The starting design is a nanobody of 124 residues directed at a DUF1877 family protein from Agromyces. Residues are numbered sequentially along each chain, rather than by an antibody numbering scheme.

Target sequence: MGILFDYFTAPDDAGAASVLEHGPLGPGAEPVFPTVSTKGIDPTVGLGTAAALLTGRTFDEILADTAKSGPIADDGDGSIFVVEVDAVVSDAIADADETRLREVAVPWAQSEEFDGRADPADLAEFLIAIRSIALTARSDQAGLYCWICI

Starting nanobody: QVQLVESGGGLVQAGDSLRLACAASGITSRIKTMGWFRQAPGKEREYIARINPSYGLAYYADSVKGRYTISRDNAKNTAYLQMNSLKPEDTANYYCAAIRELVPDFPEEKVDYWGQGTQVTVSS

Backbone model:
């Protein structure tokens, strides 16, 4: 089916890495991290396209910033890993109000990444949920991360 | 559509190093996995290494682990394969490959784009 993307806030890289085996929502997960789950929206190409639209920067400029980040943790097999959401991307979403996120979701749904199958309303609700945990991370001086299970 | 062009192949001695490059052009933002295969004369094409360009995650076949390093330069849309301690058994045509998905292995049947190959010959 689709690749699972669990976006979550954690206090630091060590906390984010601790979820590797089971994800932030796995059975018996501790500590409990605020999490937004989706399929098919990755933190660089998917969210990077949204960030480009939100900031007026080109996707290549956004991608260049995210390309400096390495993974927080990986399973050694390439099936499961944890990455940090780059501050350029998370700040673009956190700084936008809900009206702006709903506006951006329309052209974002048209990106080739979604193959015409994305509903702008669903994308807007996802961005609004991401904004909520990004603001929480900012308030707590924590990071925004993504657990990826292929 | 994407075009992949390999370079850096050649004739070297056992123990030498070579660096192959794979330059991607076209709609490259949709590429989520790049990698290398090789095919020695009379043999099936063999997976060597892959990288997720966005995350820098690199993985290797056991046959080359410890000797080869895959890397990327996203500004140039280029993946590199550094091959050290080359052996005569590494003689092959080396193919760059790209997939528009994140994949847990590098299945040949899921490759979306292939390069035309660059020959590496290692003499004893």
């Amino acid at each position: 089916m689709g690749i699972l993307f669990d976006y979550f806030t954690a206090p630091d890289d060590a906390g984010a890495a601790s979820v590797l085996e089971h994800g932030p929502l796995g059975p018996g997960a501790e500590p409990v991290f605020p999490t937004v789950s989706t399929k098919g929206i990755d933190p660089t190409v998917g969210l990077g396209t949204a960030a480009a639209l939100l900031t007026g920067r080109t996707f290549d400029e956004i991608l260049a910033d995210t390309a400096k980040s390495g993974p927080i943790a990986d399973d050694g097999d390439g099936s499961i890993f944890v990455v940090e959401v780059d501050a350029v991307v998370s700040d673009a979403i956190a700084d936008a109000d809900e009206t702006r996120l709903r506006e951006v979701a329309v052209p974002w749904a048209q990106s080739e990444e979604f193959d015409g199958r994305a509903d702008p309303a669903d994308l807007a609700e996802f961005l609004i949920a991401i904004r909520s945990i990004a603001l929480t991370a900012r308030s707590d001086q924590a990071g925004l991360y993504c657990w990826i299970c292929i | 559509q994407v075009q992949l062009v390999e370079s850096g192949g050649g004739l070297v001695q056992a123990g030498d190093s070579l660096r192959l490059a794979c330059a991607a052009s076209g709609i490259t933002s949709r590429i989520k996995t790049m990698g290398w295969f090789r095919q020695a004369p009379g043999k099936e094409r063999e997976y060597i290494a892959r990288i997720n360009p966005s995350y820098g995650l690199a993985y290797y076949a056991d046959s080359v682990k410890g000797r080869y390093t895959i890397s990327r330069d996203n500004a140039k849309n280029t993946a590199y394969l550094q091959m050290n301690s080359l052996k005569p058994e590494d003689t092959a045509n080396y193919y760059c490959a790209a997939i528009r998905e994140l994949v847990p292995d590098f299945p040949e049947e899921k490759v979306d784009y292939w390069g035309q190959g660059t020959q590496v010959t290692v003499s004893s």

The nanobody sits on the target mainly through CDR2. Its Y55 lies against a largely hydrophobic patch formed by target P43, T44, F81, V83 and I148, while neighboring S54 hydrogen-bonds to target T44. Binder R50, L57 and Y59 meet the target stretch from P71 to F81. From CDR1, S29 rests on target F59 and K32 forms a salt bridge with target D42. From CDR3, L102 and P104 both contact target I150.

All structures, and all gains, losses and ties described here, come from computation rather than measurement. Each mutant is built from and compared with the reference, the best design so far, which is initially the starting nanobody.

## Mutant 1: Y55→R/Y59→F

Two CDR2 tyrosines are replaced. Y55 occupies the hydrophobic patch, while Y59 hydrogen-bonds to target D74 and lies along target G76, D77 and G78.

The result is a large predicted loss, with no reliable model of the complex, and the reference stands. Arginine would bring a charge into nonpolar surroundings, and phenylalanine lacks the hydroxyl for a side-chain hydrogen bond. Either could matter, and the pair cannot separate them.

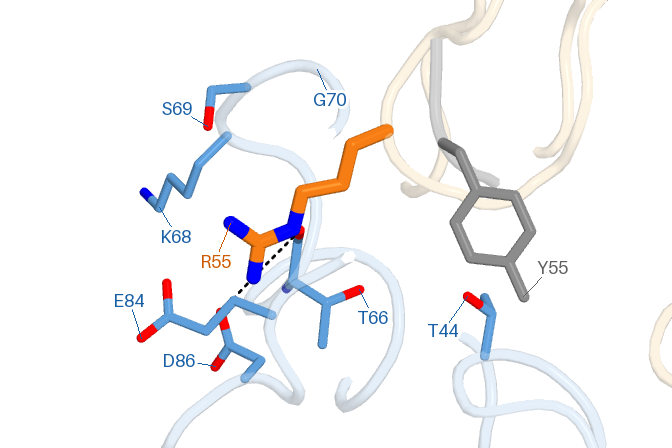
Y55→R near target T44, S69 and G70, with the old side chain in gray, the new one in orange and target residues in blue. Each close-up shows one of several predicted models, with close polar atoms joined by dashes; the text counts only contacts that most of the models share.

## Mutant 2: I27→L

In CDR1, I27 only grazes target E112.

Predicted affinity is essentially unchanged, so isoleucine stays. Leucine makes the same marginal contact, as might be expected when one isomer replaces another at the edge of an interface.

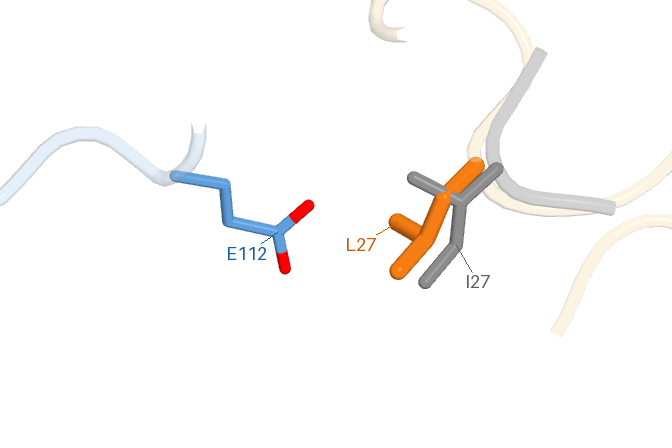
I27→L beside target E112.

## Mutant 3: L57→W/Y59→T

In CDR2, L57 rests against target P71, D74 and F81, and Y59 supplies the hydrogen bond to target D74.

Predicted affinity decreases sharply, and the pair is discarded. No dependable binding position emerges. Tryptophan may be too bulky for the space leucine fills, but the simultaneous shortening of residue 59 leaves the cause open.

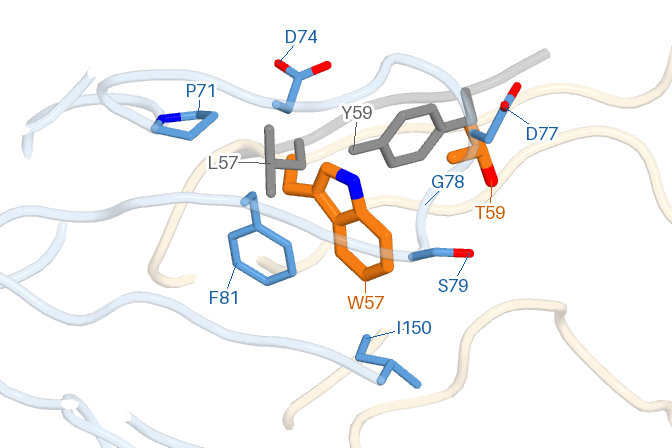
L57→W/Y59→T with target P71, D74, D77, G78 and F81.

## Mutant 4: I27→K/V103→I

Both original residues are peripheral. I27 brushes target E112, and V103 in CDR3 lightly touches target G78 and I150.

This mutant gives a predicted loss and is not kept. The complex cannot be modelled with confidence, so there is no evidence that lysine pairs with the nearby glutamate. The faint original contacts do not explain the result.

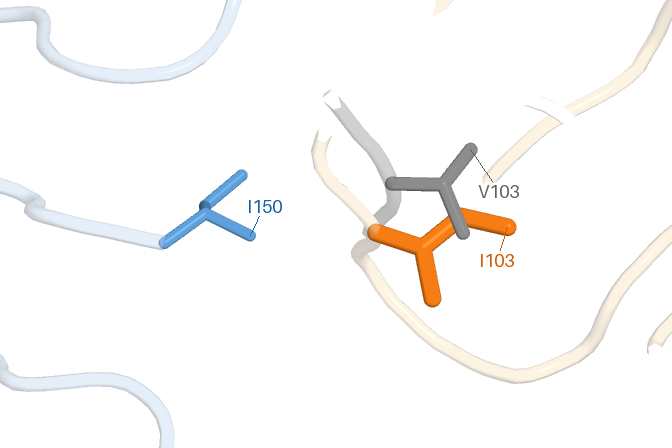
V103→I beside target I150.

## Mutant 5: L102→M

L102 in CDR3 makes a hydrophobic contact with target I150.

The prediction is a tie, and leucine is retained. Methionine reaches target I3 and F5 as well as I150, and binder R30 gains a hydrogen bond to the backbone of target E112. A flexible nonpolar chain appears to fit here, although additional contacts need not bring a predicted gain.

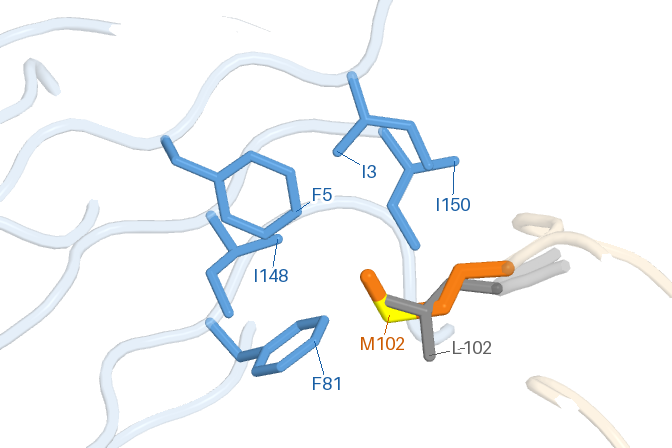
L102→M among target I3, F5, F81, I148 and I150.

## Mutant 6: Y59→T/V103→I

Y59 bonds to target D74 and covers the target loop from G76 to G78, while V103 skims target G78 and I150.

Predicted affinity increases, and this mutant becomes the reference. T59 contacts target D77, and I103 remains only lightly in touch with target I150. Binder L57 and P104 now lie against target G78, while L57 leaves target P71 and the salt bridge from binder K32 to target D42 disappears.

The loops may settle differently around the target, but neither replacement can be credited alone. Their success together does suggest that L57→W and I27→K were the liabilities in mutants 3 and 4.

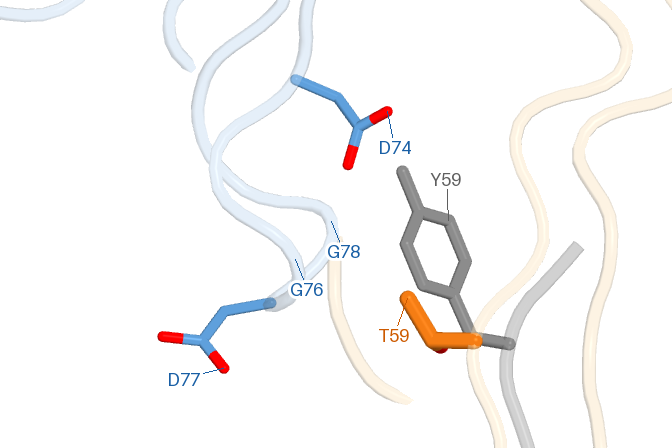
Y59→T alongside target D74, G76, D77 and G78.

## Mutant 7: L102→V

In the new reference, L102 lies against target I3 and I150.

A large predicted loss follows, with no trustworthy placement of the nanobody, so leucine remains. Valine is also hydrophobic, but it is shorter and branches next to the backbone. It may both fall short of the target isoleucines and alter the shape of CDR3.

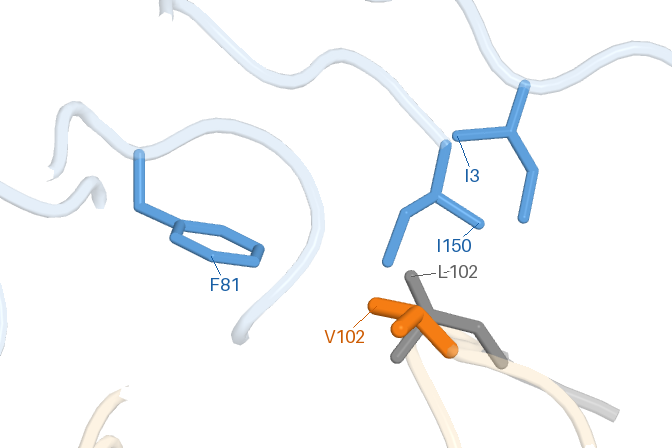
L102→V near target I3, F81 and I150.

## Mutant 8: L102→F

The same leucine, in contact with target I3 and I150, is now exchanged for an aromatic residue.

Predicted affinity decreases steeply, and the replacement is dropped. Again the model of the complex is uncertain. Since methionine was tolerated earlier, the likely difficulty is fitting a broad, rigid ring where a more adaptable chain can lie.

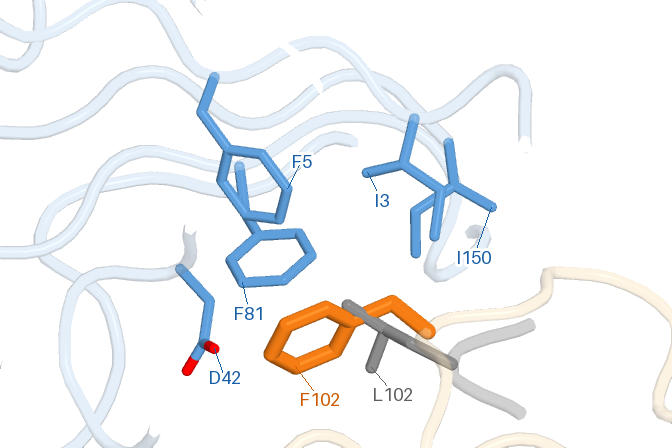
L102→F with target I3, F5, D42, F81 and I150.

## Mutant 9: R30→N

In the reference, R30 of CDR1 forms a salt bridge with target E112.

The outcome is a predicted loss, and arginine is kept. Asparagine still hydrogen-bonds to target E112, while binder L57 regains target P71 and T59 loses target D77. A short neutral amide is probably an incomplete substitute for a long, positively charged side chain facing an acidic surface.

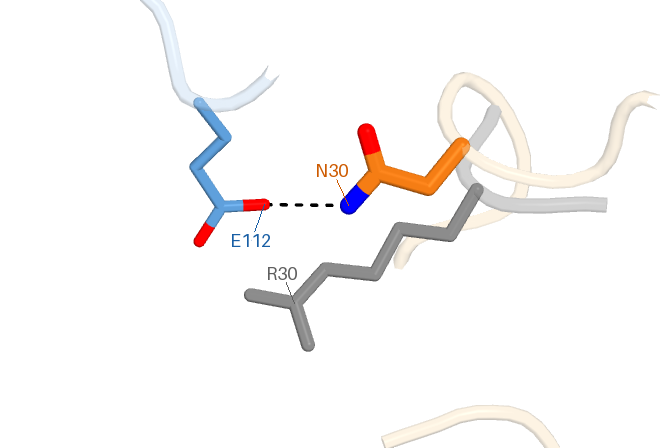
R30→N facing target E112.

## Mutant 10: N52→Y

N52 lies in CDR2 but has no persistent contact with the target.

This replacement produces a large predicted gain and becomes the reference. Y52 lies against target G78, F81 and I150 and hydrogen-bonds to the backbone of G78. Binder R50 also bonds to the backbone of target D77, and L57 returns to target P71. Binder Y55 loses a hydrogen bond to target D42, and T59 its contact with target D77.

Tyrosine seems to fill space that asparagine left unused. Its ring suits the nonpolar side chains, and its hydroxyl suits the exposed backbone of a glycine-containing loop.

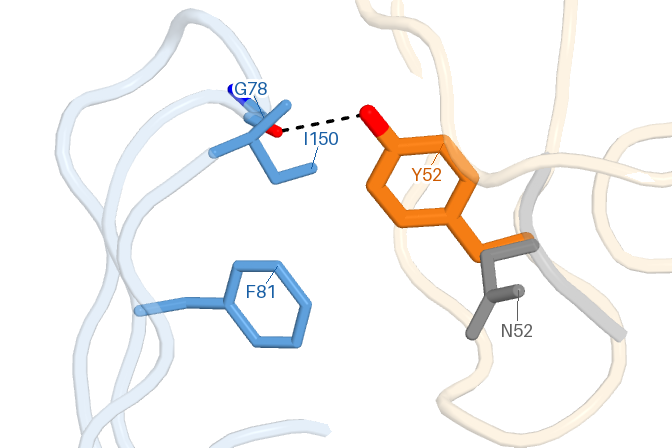
N52→Y against target G78, F81 and I150.

## Mutant 11: L102→A

With Y52 in place, L102 still contacts target I3 and I150.

Predicted affinity decreases, leaving the reference as it is. Alanine scarcely reaches either isoleucine. Elsewhere, binder S29 gains a hydrogen bond to target E112, S54 bonds to target T44 through its backbone instead, and Y55 shifts from target T44 to D42.

Lost hydrophobic contact is the likely cost. The larger valine suffered a greater predicted loss, though in a different reference, so shape probably matters as well as length.

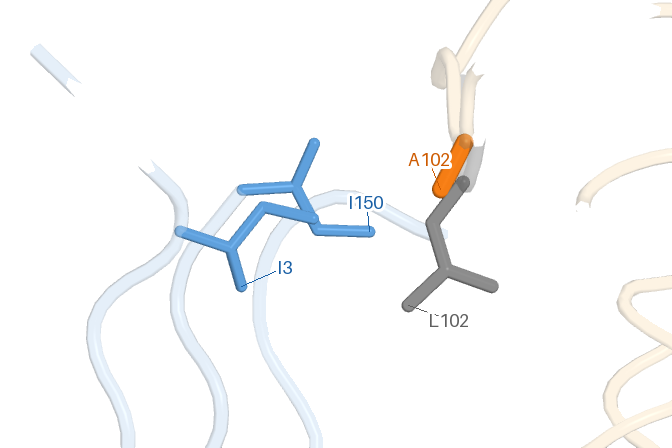
L102→A opposite target I3 and I150.

## Mutant 12: S54→Q

S54 in CDR2 touches target T44 and forms a hydrogen bond with it.

There is no appreciable predicted change, and the reference keeps serine. Glutamine gives up the hydrogen bond but lies against both target T44 and V45. The added contact may roughly offset the lost bond, which suggests room for a longer side chain.

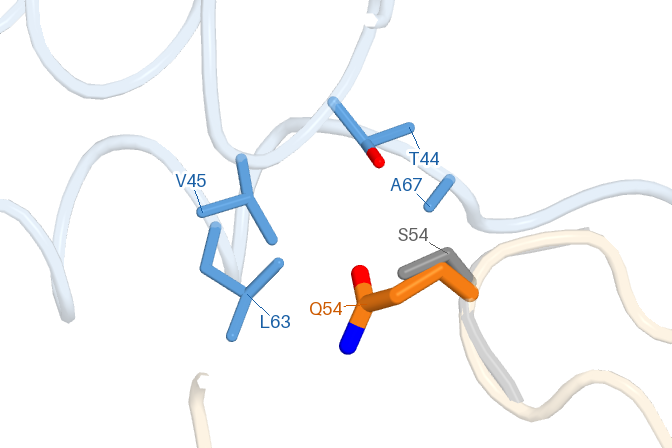
S54→Q near target T44, V45, L63 and A67.

## Mutant 13: Y55→S

The ring of Y55 spans target P43, T44, F81, V83 and I148.

The predicted loss is large, no convincing complex is obtained, and tyrosine stays. Serine preserves a hydroxyl but removes the ring. This single replacement suggests that covering the hydrophobic patch is central to the interface, and that Y55→R could have accounted for the outcome of mutant 1.

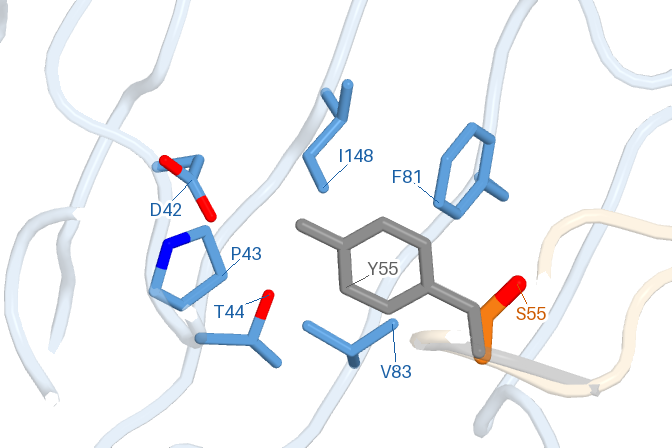
Y55→S laid onto the earlier design's pose, with target D42, P43, T44, F81, V83 and I148.

## Mutant 14: K32→S/S54→G

In the current reference, K32 of CDR1 forms a salt bridge with target E113, and S54 bonds to target T44.

Predicted affinity decreases markedly, and neither replacement is carried forward. S32 makes no lasting contact, and G54 hardly touches target T44. Binder R30 also loses a salt bridge to target D115, and P104 leaves target G78. A new hydrogen bond from binder Y55 to target D42 and a contact from L102 to target F5 do not compensate. Weaker charge pairing and a barer, more flexible CDR2 are both plausible causes.

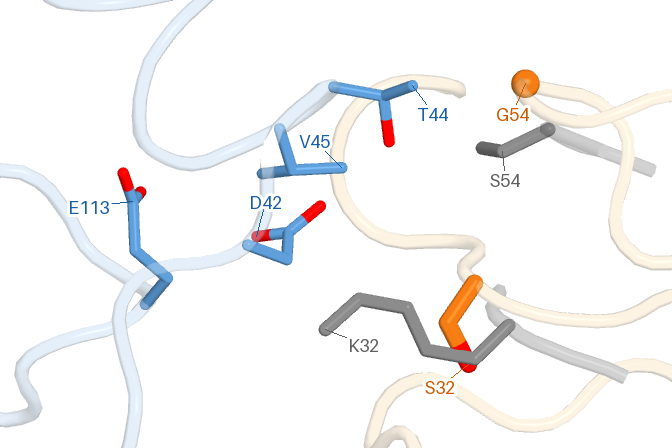
K32→S/S54→G with target D42, T44, V45 and E113.

## Mutant 15: S54→F

This time S54 is replaced alone, again starting from its contact and hydrogen bond with target T44.

The mutant shows a predicted gain and becomes the reference. Phenylalanine cannot form the side-chain hydrogen bond, but it covers target T44, V45 and L63. Glutamine contacted only T44 and V45 and made little difference, so a broader nonpolar surface seems to be what this helical part of the target rewards.

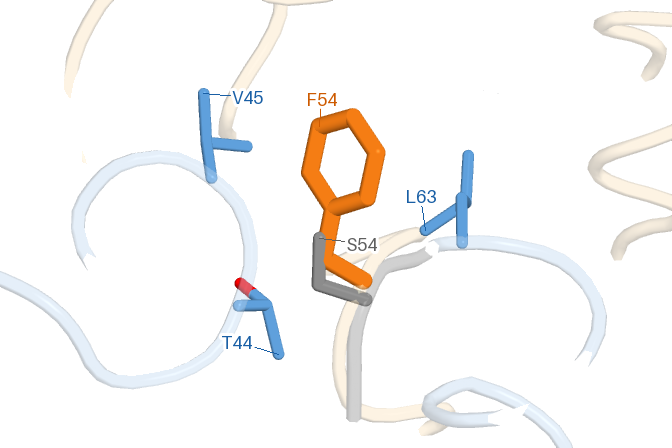
S54→F against target T44, V45 and L63.

## Mutant 16: Y55→N

Next to F54, Y55 still covers the hydrophobic patch and now also hydrogen-bonds to target T44.

A large predicted loss rules out this replacement, and the nanobody has no well-defined position on the target. Like serine, asparagine can form hydrogen bonds but is probably too small and polar for the patch. The neighboring phenylalanine evidently cannot stand in for the missing ring.

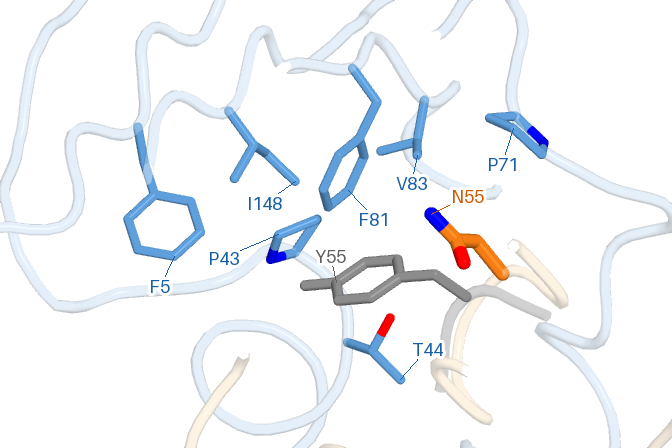
Y55→N near target P43, T44, F81, V83 and I148.

## Mutant 17: S29→T

S29 in CDR1 makes only glancing contact with target V45, F59 and E113.

Predicted affinity holds about level, so serine is retained. Threonine, with its extra methyl group, sits more closely against target V45 and F59, but binder Y55 loses its hydrogen bond to target T44. The two effects may cancel.

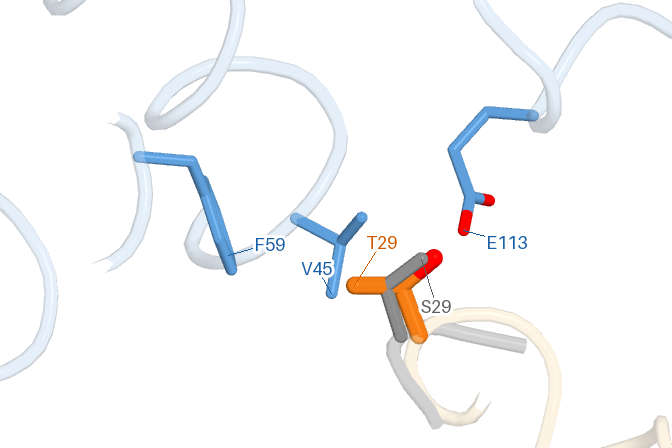
S29→T beside target V45, F59 and E113.

## The final design and what the target favors

The best design is mutant 15, which carries N52→Y/S54→F/Y59→T/V103→I. It shows a large predicted gain over the start, and its interface is modelled with confidence.

Final nanobody: QVQLVESGGGLVQAGDSLRLACAASGITSRIKTMGWFRQAPGKEREYIARIYPFYGLATYADSVKGRYTISRDNAKNTAYLQMNSLKPEDTANYYCAAIRELIPDFPEEKVDYWGQGTQVTVSS

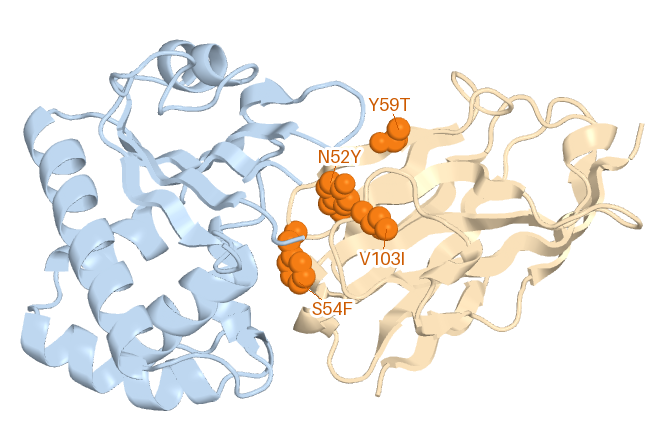
The whole final complex, with the target in pale blue, the binder in pale orange and side chains that differ from the start as orange spheres.

The predictions favor an aromatic cluster in CDR2. Binder Y55 covers the patch around target F81, V83 and I148, Y52 joins target F81 and I150 to a backbone hydrogen bond at G78, and F54 extends over target T44, V45 and L63. Binder L57 and P104 flank target G78. At binder position 102, a medium-sized, flexible hydrophobic chain suits target I3 and I150, with leucine and methionine about equivalent.

Around this core, the models favor positive charge toward the acidic target surface. Binder R30 pairs with target E112 and D115, and K32 with target E113, although the lysine was never tested alone. Binder R50 and framework R72 hydrogen-bond to the backbone of target D77 and A67, respectively. T59 and I103 are supported only as a pair, and conservative replacements at binder positions 27 and 29 make little difference.

The predictions argue against small polar residues at binder position 55, against alanine, valine or phenylalanine at 102, and against exchanging R30 for a neutral amide. Less certainly, because each was tested only in a pair, they disfavor arginine at 55, tryptophan at 57, lysine at 27, and serine at 32 combined with glycine at 54.